Building a nanobody interface on a cobaltochelatase subunit

A glutamate near the end of a helix was the most distinctive residue of this site, touched by two loops of the starting nanobody. Around it lay leucines, a proline-glycine turn and a second helix rich in acidic side chains. The target was a cobaltochelatase subunit from an unclassified Candidatus Accumulibacter, possibly a single domain of it. All structures and outcomes here were predicted by a model, and experiments might show something different.

Target sequence: MQPATVVGLQQWAAHVTLDERVLAYAVAIVRASRDTPGLASGAGPRGPIALVRAARARALIGGRGFATPDDVKAVALPALRHRVTPTAEAEIEGLTADELLHSLLERVPAPRL

Starting nanobody: QVQLQESGGGLVQAGGSLRLSCAASGGTSIIFSVGWFRQAPGKEREFVAASRWWSGRTYYADSVRGRFTISRDNAKNTVYLEMNSLKPEDTAVYYCAAATEYRFGPSIPENYDFWGQGTQVTVSS

Structure prediction before any mutation:
């Protein structure tokens, strides 16, 4: 993918509609990451921004003008895996950020639109 | 709530094989781990095997490693314990347990929130 194409997609993704309940879901996921057993530190205040940006991009690539909770859930692991840190205990056991993030996603209720 | 039901126990001769089943129901999507524990009369509950639900990562007690295999059927929400080369020392009530959150130490019974009723395994010599 060429750099000019990436910039164009980012600009158009900003126009993808985001329902307030979908935004709240992104925030809830990030907040849950700060209170999940096995994560020593969760995602910071830029976590919801990263989630929303990625969800909008996924919607746009899929030919939609609006992001859904499924878009947020689908991008959550790649968007957050480098923004959380497993505890030393979890790392010793061989668990990854992805496994711990997957667990929290199963516990955070997605909104119905 | 998560509910667990064990089955498959019975009487078998030393060197024989059995497969235990643990059927899970009621909110199974939040299960993080399933474990098998056993308790012989007059002894403390002993860890046998565990599996992390999403990753499939497995853990075994040294006494059963190489003889027992934990596996699962996602379509049936059922976890299995395949027990081969059984010894009289394996005689016990076998319990299935589930945890709904990560807790360090898959071998620690206190880390499991839900327990089945148990199934008797008797290995005769």
């Amino acid at each position: 993918m060429q750099p000019a194409t990436v910039v164009g997609l980012q600009q158009w993704a900003a126009h993808v509609t985001l329902d307030e309940r979908v935004l709240a879901y992104a925030v809830a996921i990030v907040r849950a990451s700060r209170d999940t057993p096995g994560l020593a530190s969760g995602a910071g205040p830029r976590g919801p921004i990263a989630l929303v940006r990625a969800a909008r991009a996924r919607a746009l690539i899929g030919g939609r003008g609006f992001a859904t909770p499924d878009d947020v859930k689908a991008v959550a692991l790649p968007a957050l895996r480098h923004r959380v840190t497993p505890t030393a205990e979890a790392e010793i056991e061989g668990l990854t950020a992805d496994e711990l993030l997957h667990s929290l996603l199963e516990r955070v209720p997605a909104p119905r639109l | 709530q998560v509910q667990l039901q064990e089955s498959g126990g019975g009487l078998v001769q030393a060197g024989g094989s059995l497969r235990l089943s643990c059927a899970a129901s009621g909110g199974t999507s939040i299960i993080f781990s399933v474990g098998w524990f056993r308790q012989a009369p007059g002894k403390e509950r002993e860890f046998v095997a565990a599996s992390r639900w999403w990753s499939g990562r497995t853990y075994y007690a040294d006494s059963v490693r190489g003889r027992f295999t934990i596996s699962r059927d996602n379509a049936k929400n059922t976890v299995y314990l395949e027990m081969n080369s059984l010894k009289p020392e394996d005689t016990a009530v076998y319990y299935c347990a589930a945890a709904t959150e990560y807790r360090f130490g898959p071998s620690i019974p206190e880390n499991y929130d839900f327990w089945g009723q148990g199934t008797q395994v008797t290995v005769s010599s």

Numbering runs sequentially along each chain, without an antibody scheme. The glutamate was the target's Glu93, contacted by the binder's Arg52 and Tyr59 in CDR2 and Tyr102 and Phe104 in CDR3. All edits were to the binder.

Round 1 paired Y59R with Y102W and outperformed the start in silico. Arg59 lost the tyrosine's hold on target Glu93. Trp102 kept a hydrogen bond to that residue and still lay against the target's Pro37, Gly38, Ala90 and Leu95, trading Leu100 for Glu89. An indole offers a broad nonpolar face and one donor, which plausibly suited this patch, though neither edit was tested alone. This became the running best.

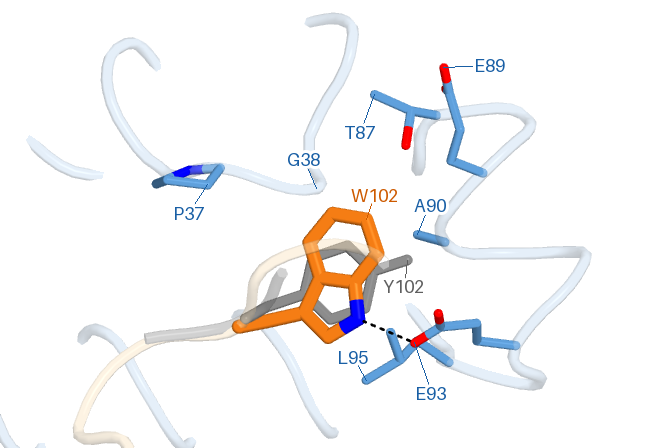
Y102W beside Pro37, Gly38, Ala90, Glu93 and Leu95, with the old side chain gray, the new one orange and target residues blue. Each close-up shows one of several predicted models, with close polar atoms joined by dashes; the text follows the consensus of the predictions, so the two can differ.

Round 2 tried E101W and P106F in CDR3, with no appreciable predicted change. Trp101 replaced a salt bridge to target Arg107 with packing, and the backbone of Phe106 hydrogen-bonded to Glu93. The gains may have offset the loss, and the running best stayed.

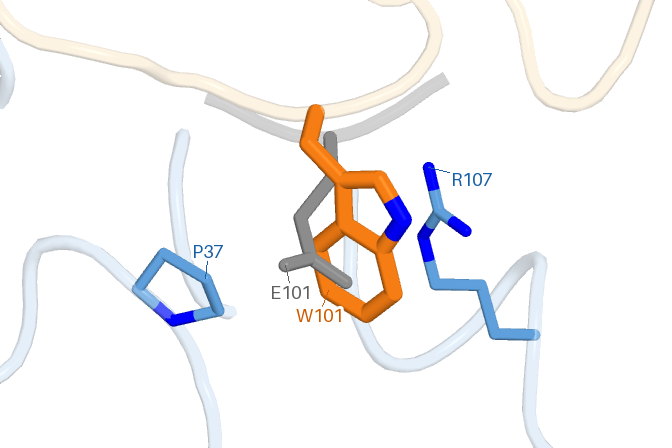
E101W with target Pro37 and Arg107.

In round 3, R57K and W102S brought a large predicted loss. The model could not place the binder reliably. Arg57 in CDR2 had only grazed the target, so shrinking the extensively packed Trp102 to serine seemed the likelier cause.

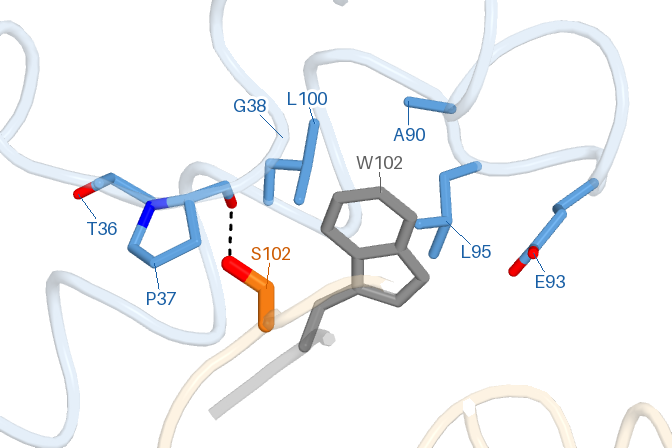
W102S with target Pro37, Gly38, Ala90, Glu93, Leu95 and Leu100.

S29T and S55L, in round 4, underperformed badly in silico. No trustworthy complex emerged. Ser29 in CDR1 had been peripheral, but Ser55 in CDR2 had hydrogen-bonded to target Glu99. Leucine cannot do that, and may have crowded the carboxylate.

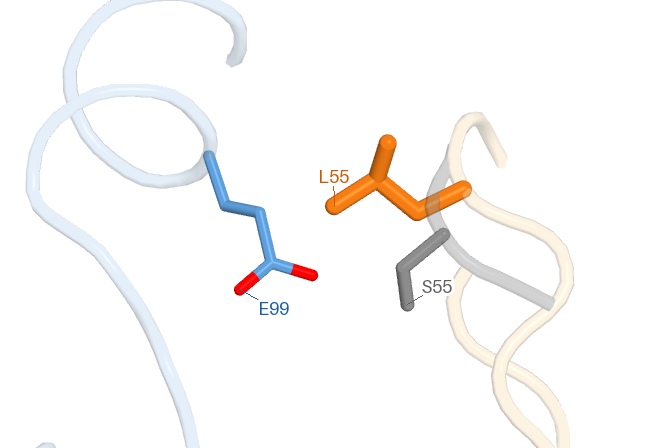
S55L with target Glu99.

Round 5 combined R52N with W102T and came out far behind in the prediction. The binding pose was again uncertain. Arg52 had salt-bridged to target Glu99 and hydrogen-bonded to the backbone of Glu93 and Gly94, while threonine could cover little of the tryptophan's patch. Either loss could have mattered.

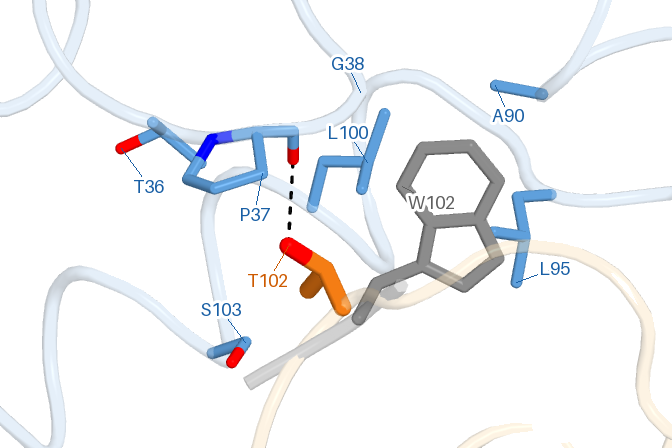
W102T with target Pro37, Gly38, Ala90, Leu95 and Leu100.

With S29L and T100Q in round 6, the prediction stayed about level. Leu29 made no lasting contact, and Gln100 in CDR3 only brushed the target's Ser103 and Arg107, losing the hydrogen bond from Thr100's backbone to Arg107. That bond appeared dispensable. Neither edit was kept.

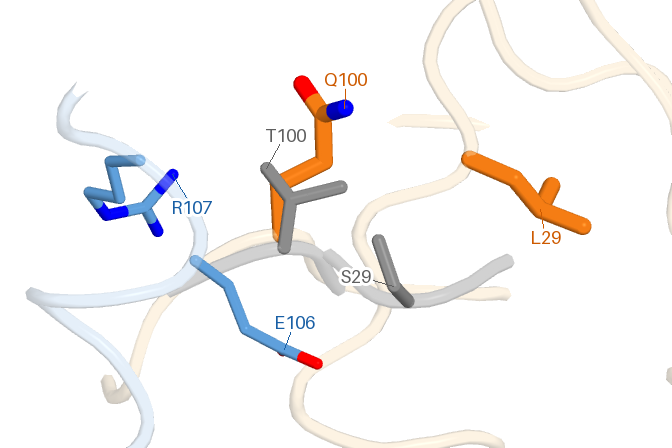
T100Q and S29L with target Glu106 and Arg107.

Round 7 introduced F32T and R103N, and the modelled interaction got much weaker. No pose was convincing. Phe32 in CDR1 had rested on the target's Leu95, Glu99 and Ser103, whereas the binder's Arg103 had hardly reached Glu93. Removing the ring probably left a gap, although the arginine may have contributed.

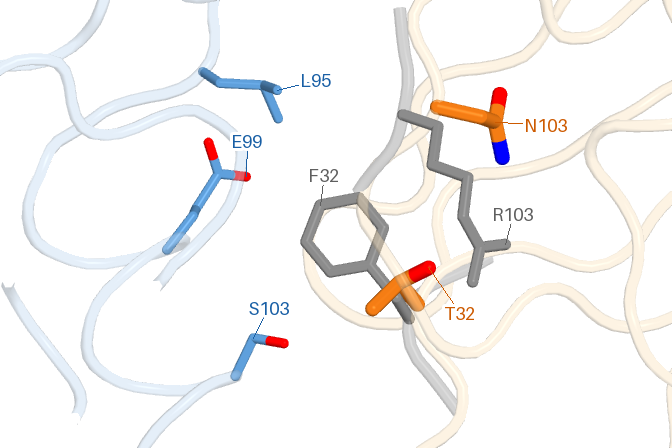
F32T and R103N with target Leu95, Glu99 and Ser103.

Round 8, R57N with T100E, scored about the same as the running best. Asn57 remained marginal, and Glu100 formed no salt bridge with nearby target Arg107. The binder's Glu101 lost its own bridge to that arginine, suggesting that charge pairing there counted for little. The pair was dropped.

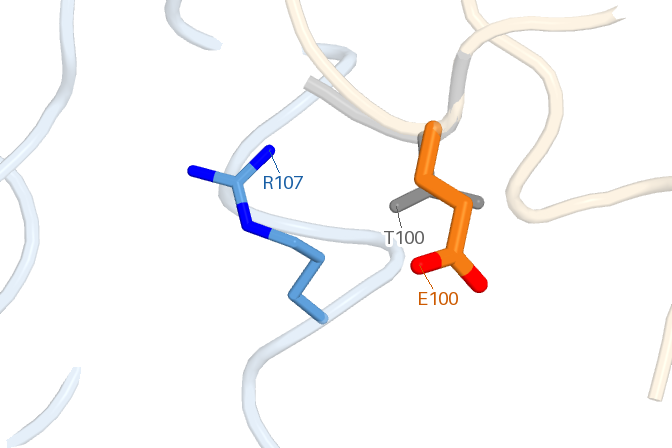
T100E with target Arg107.

T100H and R103Q gave a predicted loss in round 9. His100 lost the backbone bond to target Arg107, but so had the two neutral variants at that position. Gln103, like the arginine, scarcely met Glu93. The contacts did not explain the decline, though losing a positive charge near an acidic surface was one possibility.

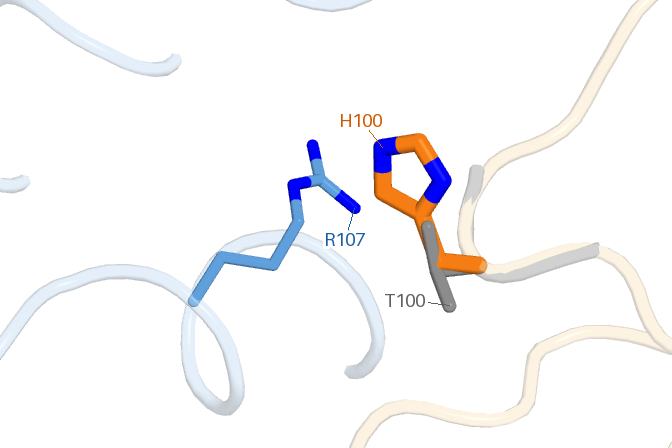
T100H with target Arg107.

Round 10 made R57V and P106Y, and came out ahead in the prediction. Val57 gave up the arginine's faint contacts, Tyr106 touched target Glu93 as lightly as proline had, and the binder's Glu101 gained packing on Arg107. These small shifts offered no clear reason for the gain. Both edits entered the running best.

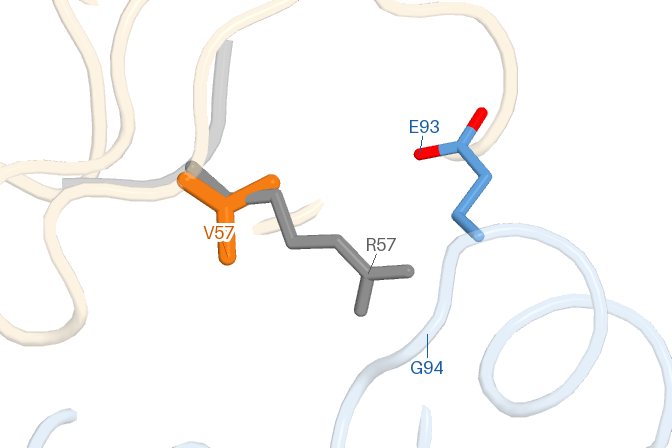
R57V with target Glu93 and Gly94.

In round 11, R52N and R59W strengthened the modelled interaction. Asn52 surrendered the arginine's salt bridge and hydrogen bonds. Trp59 bonded to the backbone of target Glu93, as Arg59 had by then, and added packing on Leu95, which Arg52 had vacated. The binder's Phe32 and Trp102 both reached target Leu100. A better-covered leucine patch apparently outweighed the lost polar contacts, and both edits were carried forward. Tolerance of Asn52 here also pointed toward W102T as the problem in round 5.

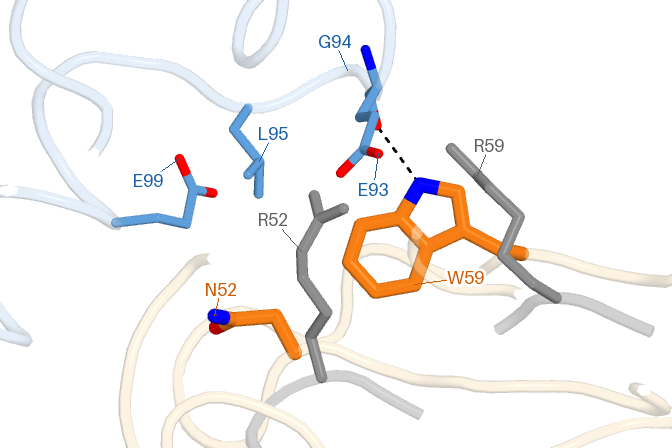
R52N and R59W with target Glu93, Gly94, Leu95 and Glu99.

Round 12 tested W59F and F104Y, which scored far below the running best. Tyr104 packed on the target's Glu89 and Glu93 just as phenylalanine had. Phe59, smaller than tryptophan and without a donor, lost both the backbone bond and Leu95, and the binder's contacts with Leu100 also disappeared. That made position 59 the stronger suspect.

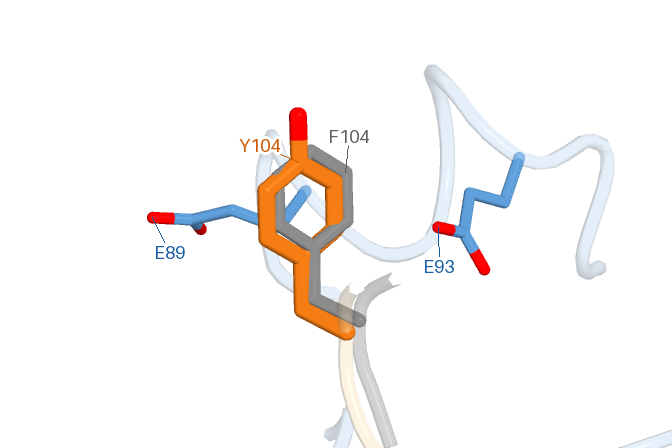
F104Y with target Glu89 and Glu93.

W54N and R103K followed in round 13, with a large predicted loss. Asn54 in CDR2 preserved a hydrogen bond to target His102 but lost the tryptophan's packing on Leu77, Asp98, Glu99 and His102. Trp59 lost its contacts too, while Lys103 stayed as marginal as arginine. The hydrogen bond seemed insufficient without the ring.

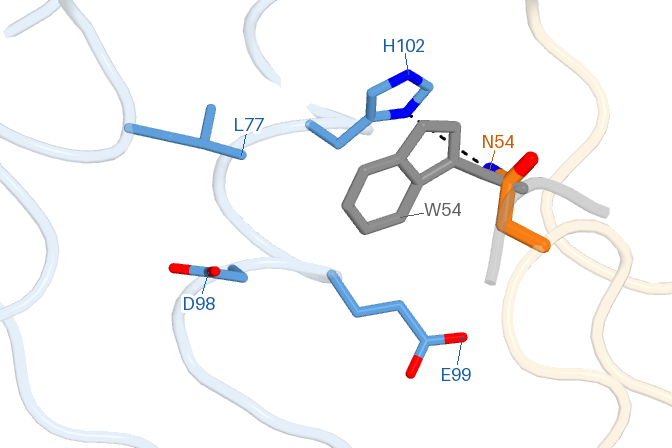
W54N with target Leu77, Asp98, Glu99 and His102.

Round 14 paired W54L with W59V and fell far behind in the prediction. The binder had no dependable placement. Both CDR2 indoles had supplied a flat surface and a hydrogen bond, and smaller aliphatic side chains could reproduce neither.

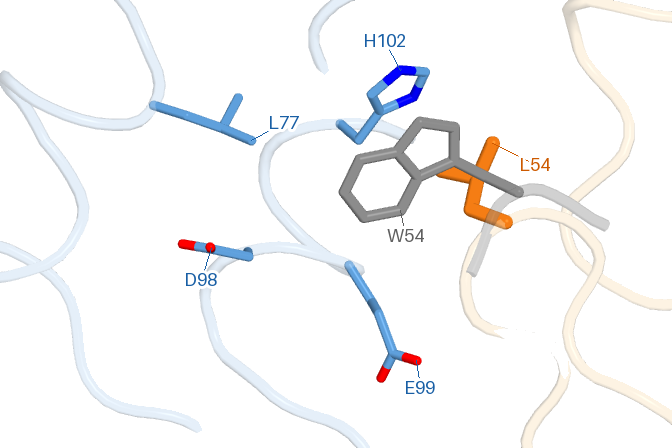
W54L with target Leu77, Asp98, Glu99 and His102.

In round 15, G105W and Y106D underperformed by a wide margin in silico. The model settled on no reliable complex. In the running best, both CDR3 residues hydrogen-bonded through their backbones to target Glu93, and Tyr106 now packed on it. Bulk in place of glycine may have distorted the loop, and aspartate may have repelled the glutamate.

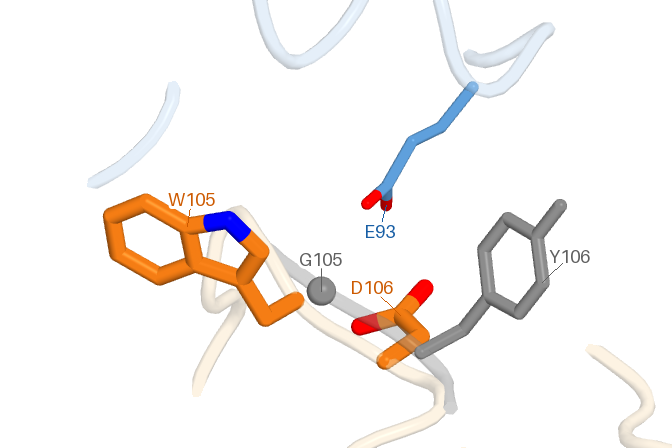
Y106D and G105W near target Glu93, with the variant laid onto the earlier design's pose.

Round 16, W102F with F104R, weakened the modelled interaction. Phe102 retained the tryptophan's packing partners but could not hydrogen-bond to target Glu93. Arg104 kept Glu89, lost Glu93 and formed a salt bridge with neither. Both edits thus loosened contact with the same glutamate, a plausible source of the decline.

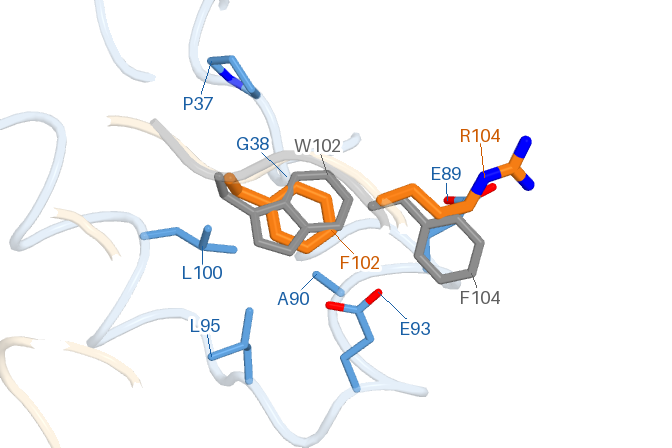
W102F and F104R with target Pro37, Gly38, Glu89, Ala90, Glu93, Leu95 and Leu100.

Round 17 combined W59F with F104R and scored far below the running best. Phe59 again lost target Leu95 and the bond to the Glu93 backbone, while Arg104 packed only on Glu89. W59F had now accompanied a large drop with two different partners, strengthening the case for tryptophan there.

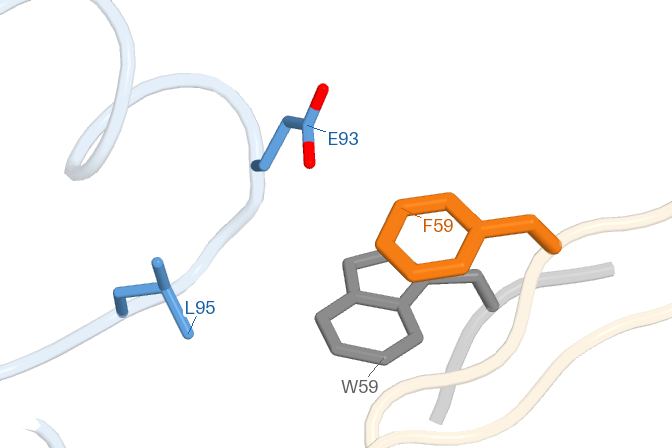
W59F with target Glu93 and Leu95.

V57R and Y106P, in round 18, restored two starting residues and produced a predicted loss. Arg57 gained a salt bridge to target Glu99, a hydrogen bond to the Gly94 backbone and packing on Leu95. Pro106 still packed on Glu93 but, lacking an amide hydrogen, lost the backbone bond. That loss, or the cost of burying arginine, may have outweighed the new contacts.

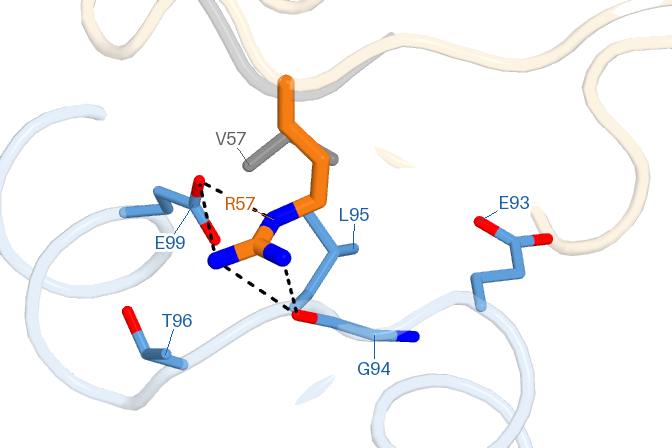
V57R with target Glu93, Gly94, Leu95 and Glu99.

The best design overall was that of round 11, carrying R52N, R57V, Y59W, Y102W and P106Y. It far outperformed the start in silico, with a confidently predicted interface.

Final nanobody: QVQLQESGGGLVQAGGSLRLSCAASGGTSIIFSVGWFRQAPGKEREFVAASNWWSGVTWYADSVRGRFTISRDNAKNTVYLEMNSLKPEDTAVYYCAAATEWRFGYSIPENYDFWGQGTQVTVSS

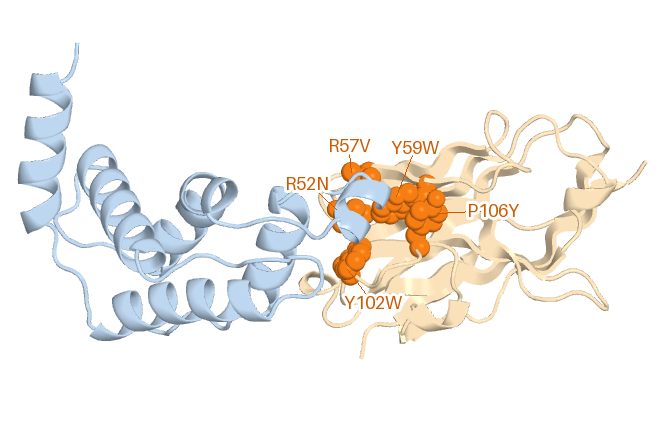
The whole final complex, with the target pale blue, the binder pale orange and side chains that differ from the start as orange spheres.

The predictions favored aromatic cover for the target's nonpolar surface and neutral hydrogen-bond donors around its Glu93. On the binder, that meant tryptophan at 102 across the target's Pro37, Gly38, Ala90 and Leu100, tryptophan at 59 against Leu95, and tryptophan at 54 against Leu77 and His102. Phenylalanines at binder positions 32 and 104 completed the packing, a small hydroxyl at 55 met target Glu99, and the backbones of Gly105 and Tyr106 held Glu93. Binder positions 29 and 100 looked more forgiving. Since edits always came in pairs, these assignments remained inferences. The predictions argued against shrinking the aromatic residues, putting bulk at 55 or 105, placing an acid at 106, or counting on arginines to help simply because the site was acidic.